The starting design is a 91-residue minibinder that lays its β-strands against helices and loops of its target, catechol 2,3-dioxygenase from Micromonosporaceae. Every structure and binding outcome here comes from computation, not experiment.

Target sequence: MAVQLNHTIVHTRDKRRSAQFLVQLLGLAQPTEYGPFLVVHVANDVSLDFVDDPGTIQPQHYAFLVTEKEFDQIFERIKAQGLTYWADPFHRRPGRINTNDGGRGVYWADPDGHNLEIITRPYGG

Starting design: GVEYEVKELKVENNGKETYTQLLVKAFTEKATAVFLPTYNPAAAKKPDGLAWEGVANLKSKKTGKVEWPVIRAKSKEDAVRKTVKAYLEFQ

Computed backbone of the complex, before any changes:
């Protein structure tokens, strides 16, 4: 077995809000509790572990590889909830998606300012 | 009046598991509240019966003010009621 990323911690002002925000948009199973964390599972045995942090939240970047069908569904939920979205990680191209690597990609922000991204083909991001 | 809409959606997780989701909107020309809860069968079995959980987006069209309340609801009807309530409190 090679080295695999197993989990990462997401620092939030409100872990229930942040975990629910992610699962409702991505169409994932409801979070589970593990000590101070709310755990969101994605495919390939990776989890995002959401925790309350009273300090300054430093914005991070979380990108998810999805199918073309999943992209359509997620993007429709992003639009339906009235979220601002961008074609680029620096938020210079609002209201657009990108096709830079022969797939599609889009960015939006979570309630703590973390940069979220879905892509249909892997690329350097 | 506040207008509202509700739709039931199916959410596929990698073709293997289907979740029921609601899209609940409450709105006027001044603001919107959009609540996108997913049904959780395990939560439905708990004493409070709050099976629907998610985060609403409350947005003022005039000011751009945004709020993200967590809402838990017992039913589709309760989800509508709580979305409208959140909208009115946001005003």
């Amino acid at each position: 077995m090679a080295v695999q990323l197993n989990h990462t911690i997401v620092h939030t002002r409100d872990k229930r809000r942040s975990a629910q925000f992610l699962v409702q948009l991505l169409g994932l199973a409801q979070p589970t509790e593990y000590g101070p964390f709310l755990v969101v599972h994605v495919a390939n045995d990776v989890s995002l572990d959401f925790v309350d942090d009273p300090g300054t939240i430093q914005p991070q970047h979380y990108a998810f590889l999805v199918t073309e069908k999943e992209f359509d569904q997620i993007f429709e939920r992003i639009k339906a909830q009235g979220l601002t979205y961008w074609a680029d990680p620096f938020h210079r191209r609002p209201g657009r998606i990108n096709t830079n690597d022969g797939g599609r990609g889009v960015y939006w922000a979570d309630p703590d300012g973390h940069n979220l991204e879905i892509i249909t083909r892997p690329y350097g991001g | 009046g506040v207008e509202y809409e509700v739709k039931e959606l199916k959410v596929e997780n990698n073709g293997k598991e289907t979740y029921t989701q609601l899209l609940v909107k409450a709105f006027t020309e001044k603001a919107t509240a959009v609540f996108l809860p997913t049904y959780n069968p395990a939560a439905a079995k708990k004493p409070d019966g709050l099976a629907w959980e998610g985060v609403a987006n409350l947005k003022s069209k005039k000011t751009g003010k945004v709020e993200w309340p967590v809402i838990r609801a017992k039913s589709k009807e309760d989800a509508v009621r709580k979305t409208v309530k959140a909208y009115l409190e946001f005003q």

Each mutant is made from the current lead, initially the starting design, and compared with it. Mutations are always in the binder.

## Mutant 1

Binder G54, on strand 4, grazes target Q20 and Q24. What does G54K do?

Prediction: Predicted binding is much weaker, and no reliable pose emerges. There is probably too little room for lysine against the target helix.

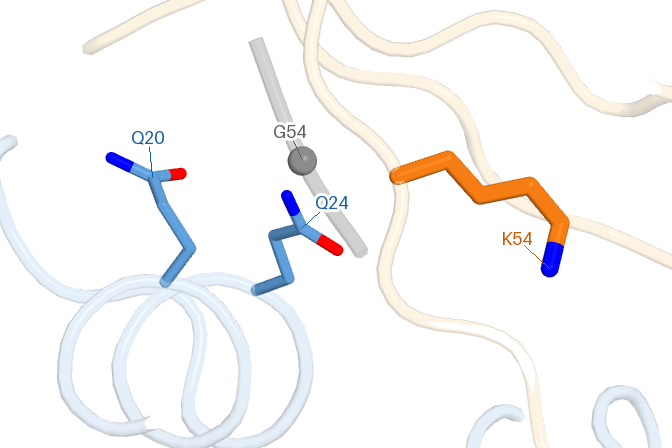
G54K beside target Q20 and Q24, with the old side chain gray, the new one orange and target residues blue. The close-ups each come from a single predicted structure, whose polar contacts are dashed; the text follows the consensus of the predictions, so the two can differ.

## Mutant 2

Binder L23, on strand 2, rests against target A80. How does L23N fare?

Prediction: The modelled interface deteriorates sharply. Asparagine hardly reaches A80, and binder L36 loses target Q24. A polar amide seems a poor partner for alanine's methyl group.

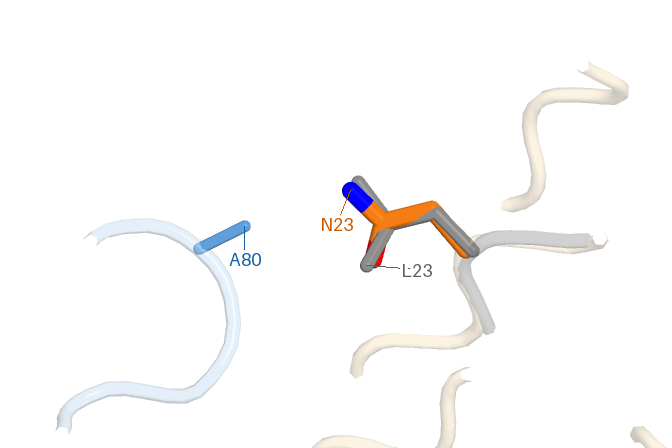
L23N beside target A80.

## Mutant 3

Binder V34, L36 and N57 all contact target Q81, and L36 also meets target Q24 and R77. What follows from V34W+L36F+N57G?

Prediction: This is expected to be a far weaker binder. Both aromatics touch Q81, but F36 misses R77, G57 has no lasting contact, and binder V55 loses its backbone hydrogen bond to Q81. Crowding and lost packing may both contribute.

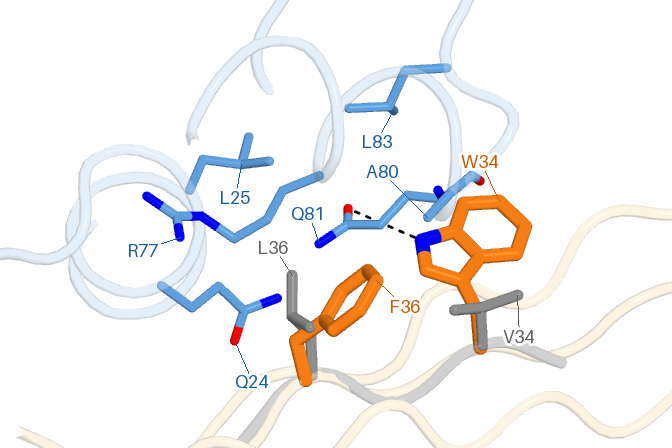
V34W+L36F among target Q24, R77, A80 and Q81.

## Mutant 4

Binder V55, on strand 4, packs against target R17 and Q20, while its backbone hydrogen-bonds to target Q24 and Q81. What does V55N do?

Prediction: It is predicted to be strongly deleterious. Asparagine meets target F21 and bonds to its backbone, but gives up R17 and Q81. Burying an amide here probably costs more than the new bond repays.

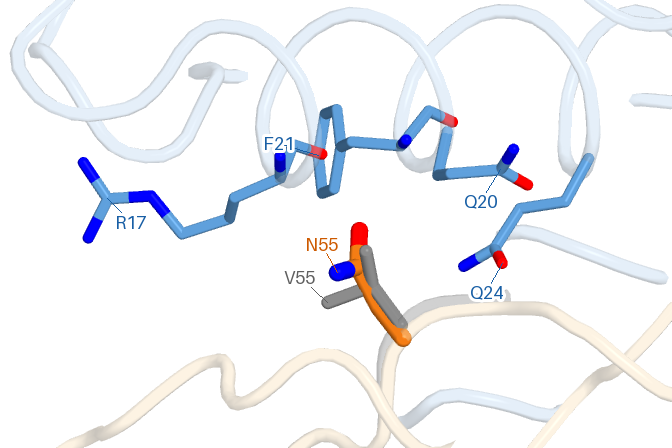
V55N among target R17, Q20, F21 and Q24.

## Mutant 5

Binder V34 and L36 share target Q81, while binder E53 lies against target Q20. How does V34A+L36I+E53S compare?

Prediction: Predicted binding is weaker. A34 and I36 keep the same partners, whereas S53 only brushes target Q20 and Q30. Looser packing is plausible, though no single mutation can be blamed.

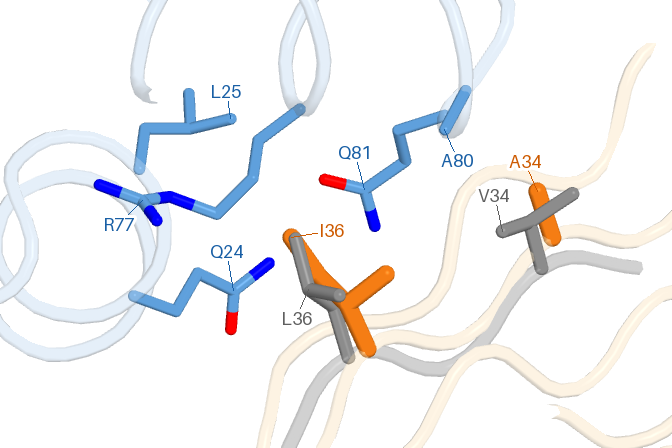
V34A+L36I near target Q24, R77 and Q81.

## Mutant 6

Binder N40 touches target Q30 from a loop. What is the effect of N40E?

Prediction: It is predicted to be neutral. Glutamate keeps that contact, and the backbone of binder N14 gains a hydrogen bond to target E70. The loop appears to tolerate negative charge.

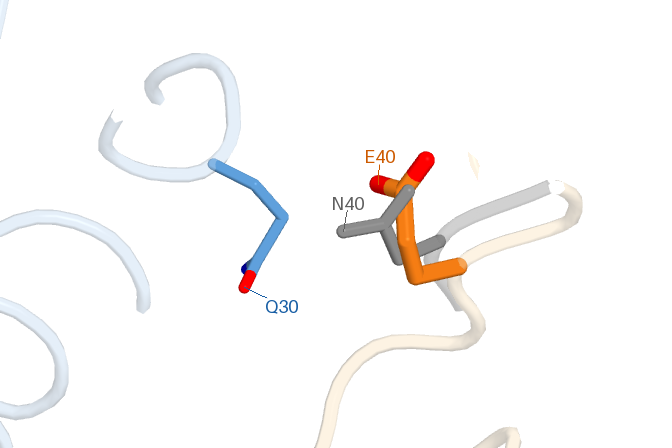
N40E beside target Q30.

## Mutant 7

The side chain of binder V55 meets target R17 and Q20. What happens with V55A?

Prediction: Predicted binding is about the same. Alanine loses that packing but keeps the backbone bond to target Q24, while contacts elsewhere come and go. Set beside V55N, this suggests that staying nonpolar matters more here than bulk.

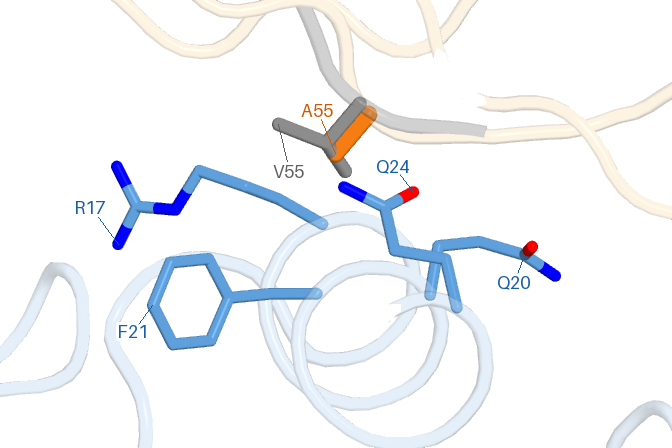
V55A among target R17, Q20, F21 and Q24.

## Mutant 8

Binder L36, on strand 3, nestles among target Q24, R77 and Q81. How does L36H fare?

Prediction: It is predicted to weaken binding. Histidine retains only R77, and binder V34 loses its backbone bond to Q81. A flat, polar ring probably fits the carbon stems of these side chains less well than leucine.

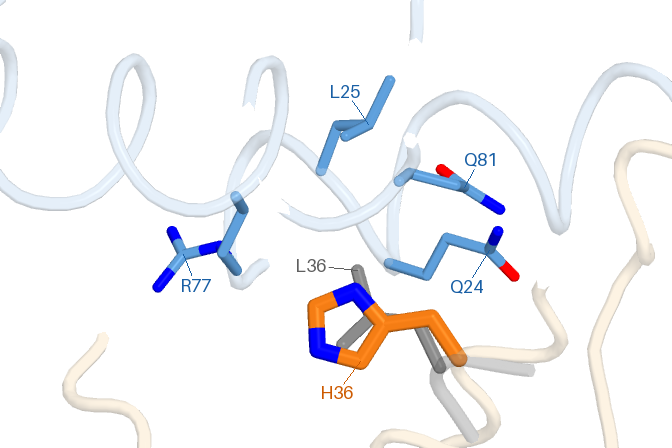
L36H among target Q24, L25, R77 and Q81.

## Mutant 9

Binder V34 holds target Q81 through packing and a backbone hydrogen bond. What does V34L do?

Prediction: The modelled interface deteriorates. Leucine keeps both interactions, but binder L36 loses target Q24. The contacts explain little, although valine's β-branching may suit the strand better.

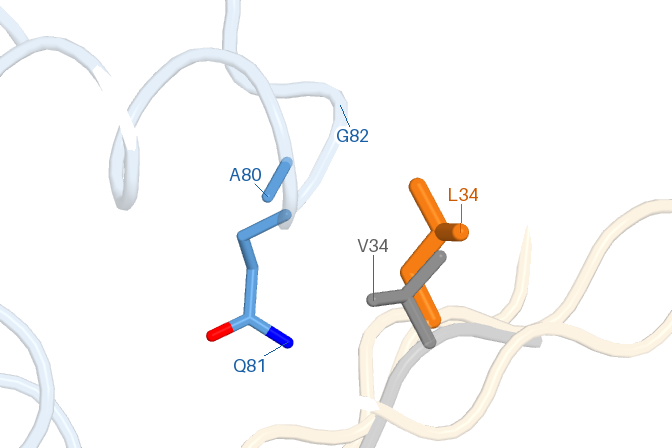
V34L near target A80, Q81 and G82.

## Mutant 10

Binder E12, on strand 1, forms a salt bridge with target K69. What follows from E12V?

Prediction: The mutant is expected to be a weaker binder. Valine instead packs against target Q73 and bonds to it through its backbone, which apparently cannot replace the charge pair.

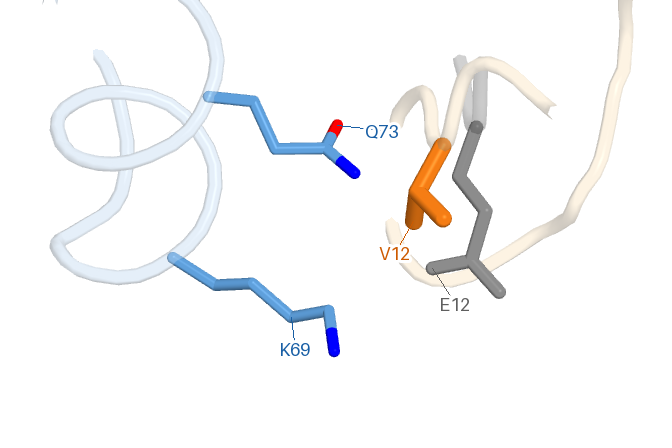
E12V near target K69 and Q73.

## Mutant 11

Binder P37, on strand 3, has no lasting target contact. What does P37G do?

Prediction: It is predicted to strengthen binding, and this mutant becomes the current lead. Glycine only grazes target Q24, but binder Q21 gains a hydrogen bond to that residue. Binder N13 now meets target L28, and binder Y19 bonds to the backbone of target A29, although binder V55 and N57 give up some contact. Removing proline's rigid ring may let the sheet settle more favorably.

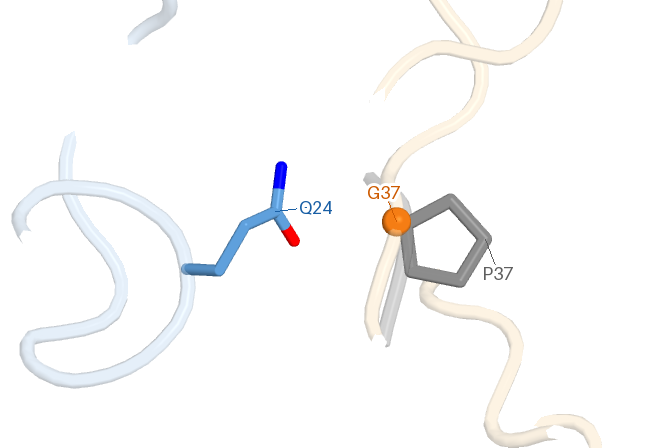
P37G beside target Q24.

## Mutant 12

Binder G15 sits in a loop without a regular target partner. How does G15L compare?

Prediction: Predicted binding is weaker. Leucine reaches target A29, but binder V11, E12 and Y19 lose target G27, K69 and L28, respectively. Glycine may permit a turn that keeps these neighbors in place.

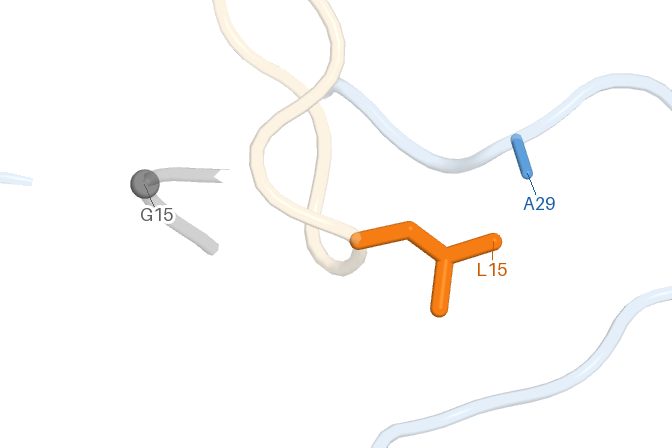
G15L beside target A29, with the old binder overlaid on the new pose.

## Mutant 13

Binder Y19 lies against target L28 and A29 and bonds to the latter's backbone. What happens with Y19I?

Prediction: The modelled interface is about as good as before. Isoleucine keeps only L28, while hydrogen bonds around target Q24 rearrange. Nonpolar contact with L28 may be enough here.

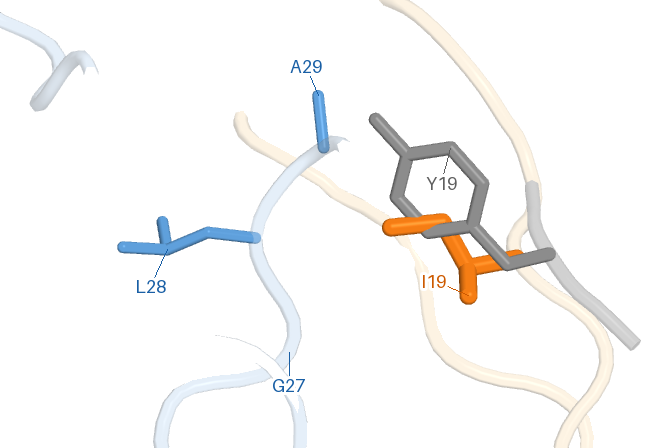
Y19I near target G27, L28 and A29.

## Mutant 14

Binder E5 has no stable target contact, binder N40 touches target Q30, and binder W68 lies among target R17, F21, Q81, L83 and P111. What does E5T+N40D+W68F do?

Prediction: The modelled interface improves, and all three mutations join P37G in the current lead. F68 keeps every partner except Q81, while T5 and D40 make no lasting contact. Binder K25 gains target A80, and binder N57 bonds to the backbone of target G82. The smaller ring may fit this largely nonpolar patch better, but its contribution is not isolated.

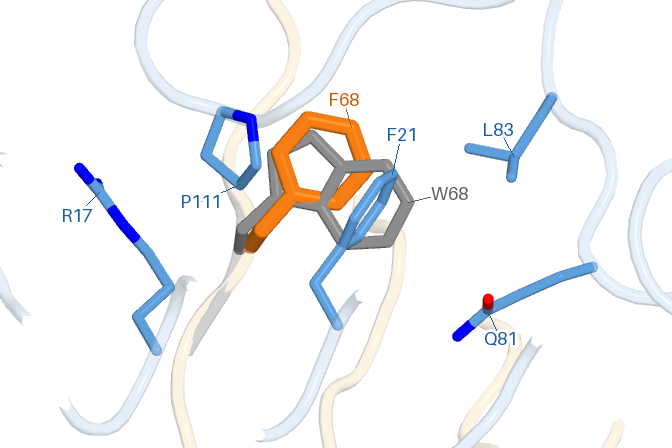
W68F among target R17, F21, Q81, L83 and P111.

## Mutant 15

Binder E17, on strand 2, skims target A29. How does E17D fare?

Prediction: Predicted binding is essentially unchanged. The shorter aspartate drops that faint contact, which probably contributes little.

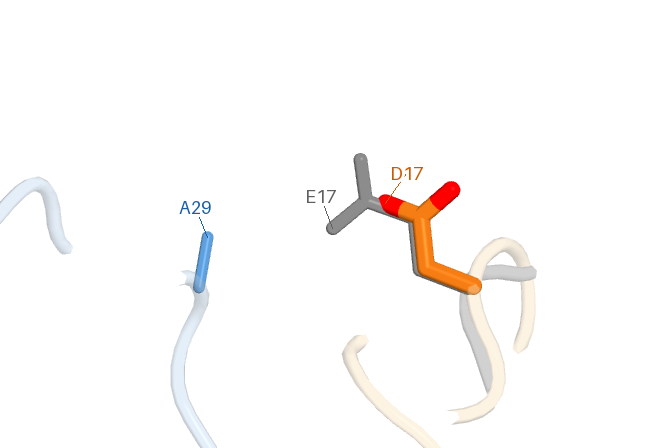
E17D near target A29.

## Mutant 16

Binder G54 grazes target Q20 and Q24, binder A56 brushes target Q81, and binder V70 rests on target R16 and R17. What follows from G54Q+A56L+V70W?

Prediction: The combination is predicted to be highly deleterious, and the binder cannot be placed reliably. Every mutation adds bulk. G54K makes crowding at position 54 a likely cause, though the other changes may contribute.

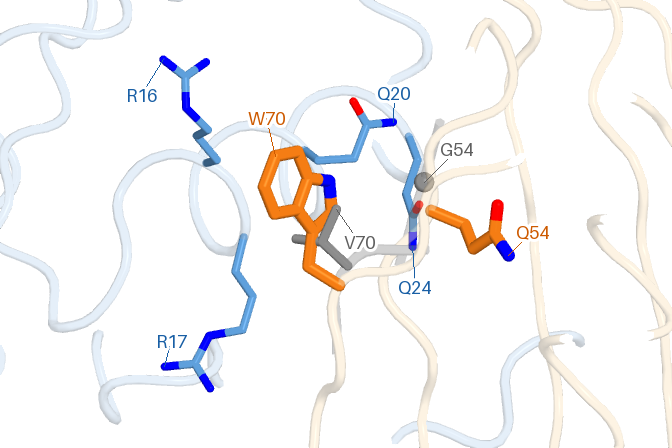
G54Q+V70W near target R16, R17, Q20 and Q24.

## Mutant 17

Binder T38 hydrogen-bonds to target Q24, while binder loop residues T28 and D48 lack regular target partners. What does T28S+T38S+D48E do?

Prediction: This is expected to be a comparable binder. S38 still bonds to Q24 and also reaches target Q30, while binder Y19 shifts toward target G27. The retained hydroxyl probably preserves threonine's role.

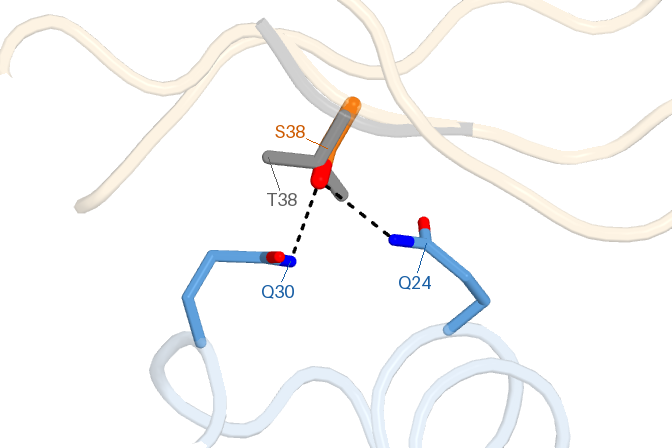
T38S near target Q24 and Q30.

## Mutant 18

Binder K7, on strand 1, makes no persistent target contact. What is the effect of K7E?

Prediction: The charge reversal is predicted to be neutral. Glutamate finds no partner either, probably because it lies too far from the target.

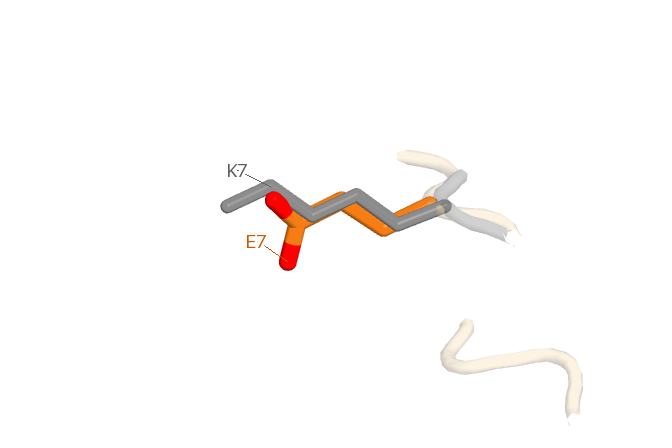
K7E, with no target residue close enough to draw.

## Mutant 19

Binder S60, on strand 4, does not engage the target. How does S60N compare?

Prediction: Predicted binding stays much the same. Asparagine also remains clear of the target, so its extra size seems to matter little.

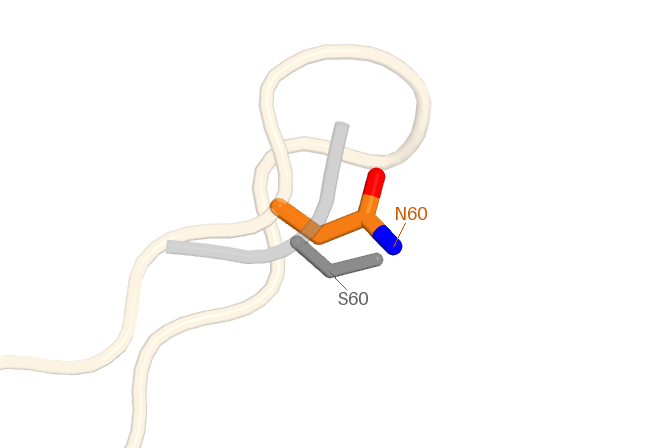
S60N, with no target residue close enough to draw.

## What the predictions favor

The best design overall is mutant 14, which carries E5T+P37G+N40D+W68F. Its interface is modelled with confidence, and it is expected to be a stronger binder than the starting design.

Final design: GVEYTVKELKVENNGKETYTQLLVKAFTEKATAVFLGTYDPAAAKKPDGLAWEGVANLKSKKTGKVEFPVIRAKSKEDAVRKTVKAYLEFQ

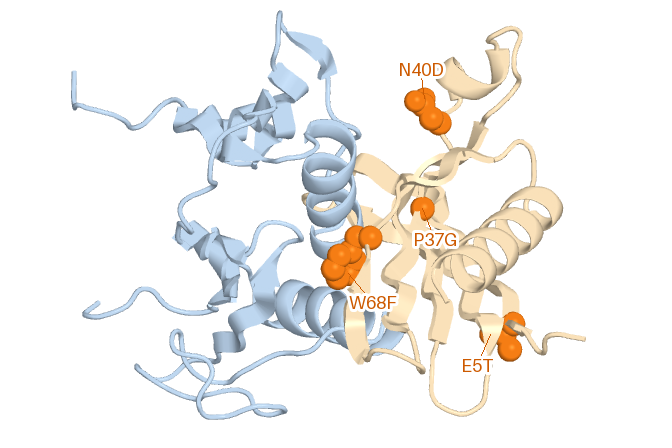
The final complex, with the target pale blue, the binder pale orange and side chains that differ from the start as orange spheres.

The predictions favor a sheet that hydrogen-bonds to target Q24 and Q81 and surrounds them with aliphatic side chains. In the binder, that means leucine at 23 and 36, valine at 34, and valine or alanine at 55. Around this core, they favor binder E12 paired with target K69, a hydrophobic group at binder position 19 against target L28, and an aromatic at binder position 68 against target F21, L83 and P111. The best design has phenylalanine there.

Glycine is favored at binder positions 15, 37 and 54, probably for backbone freedom or clearance. The changes to avoid are polar replacements at 23, 36 or 55, loss of the acid at 12, and added bulk at 15, 34 or especially 54.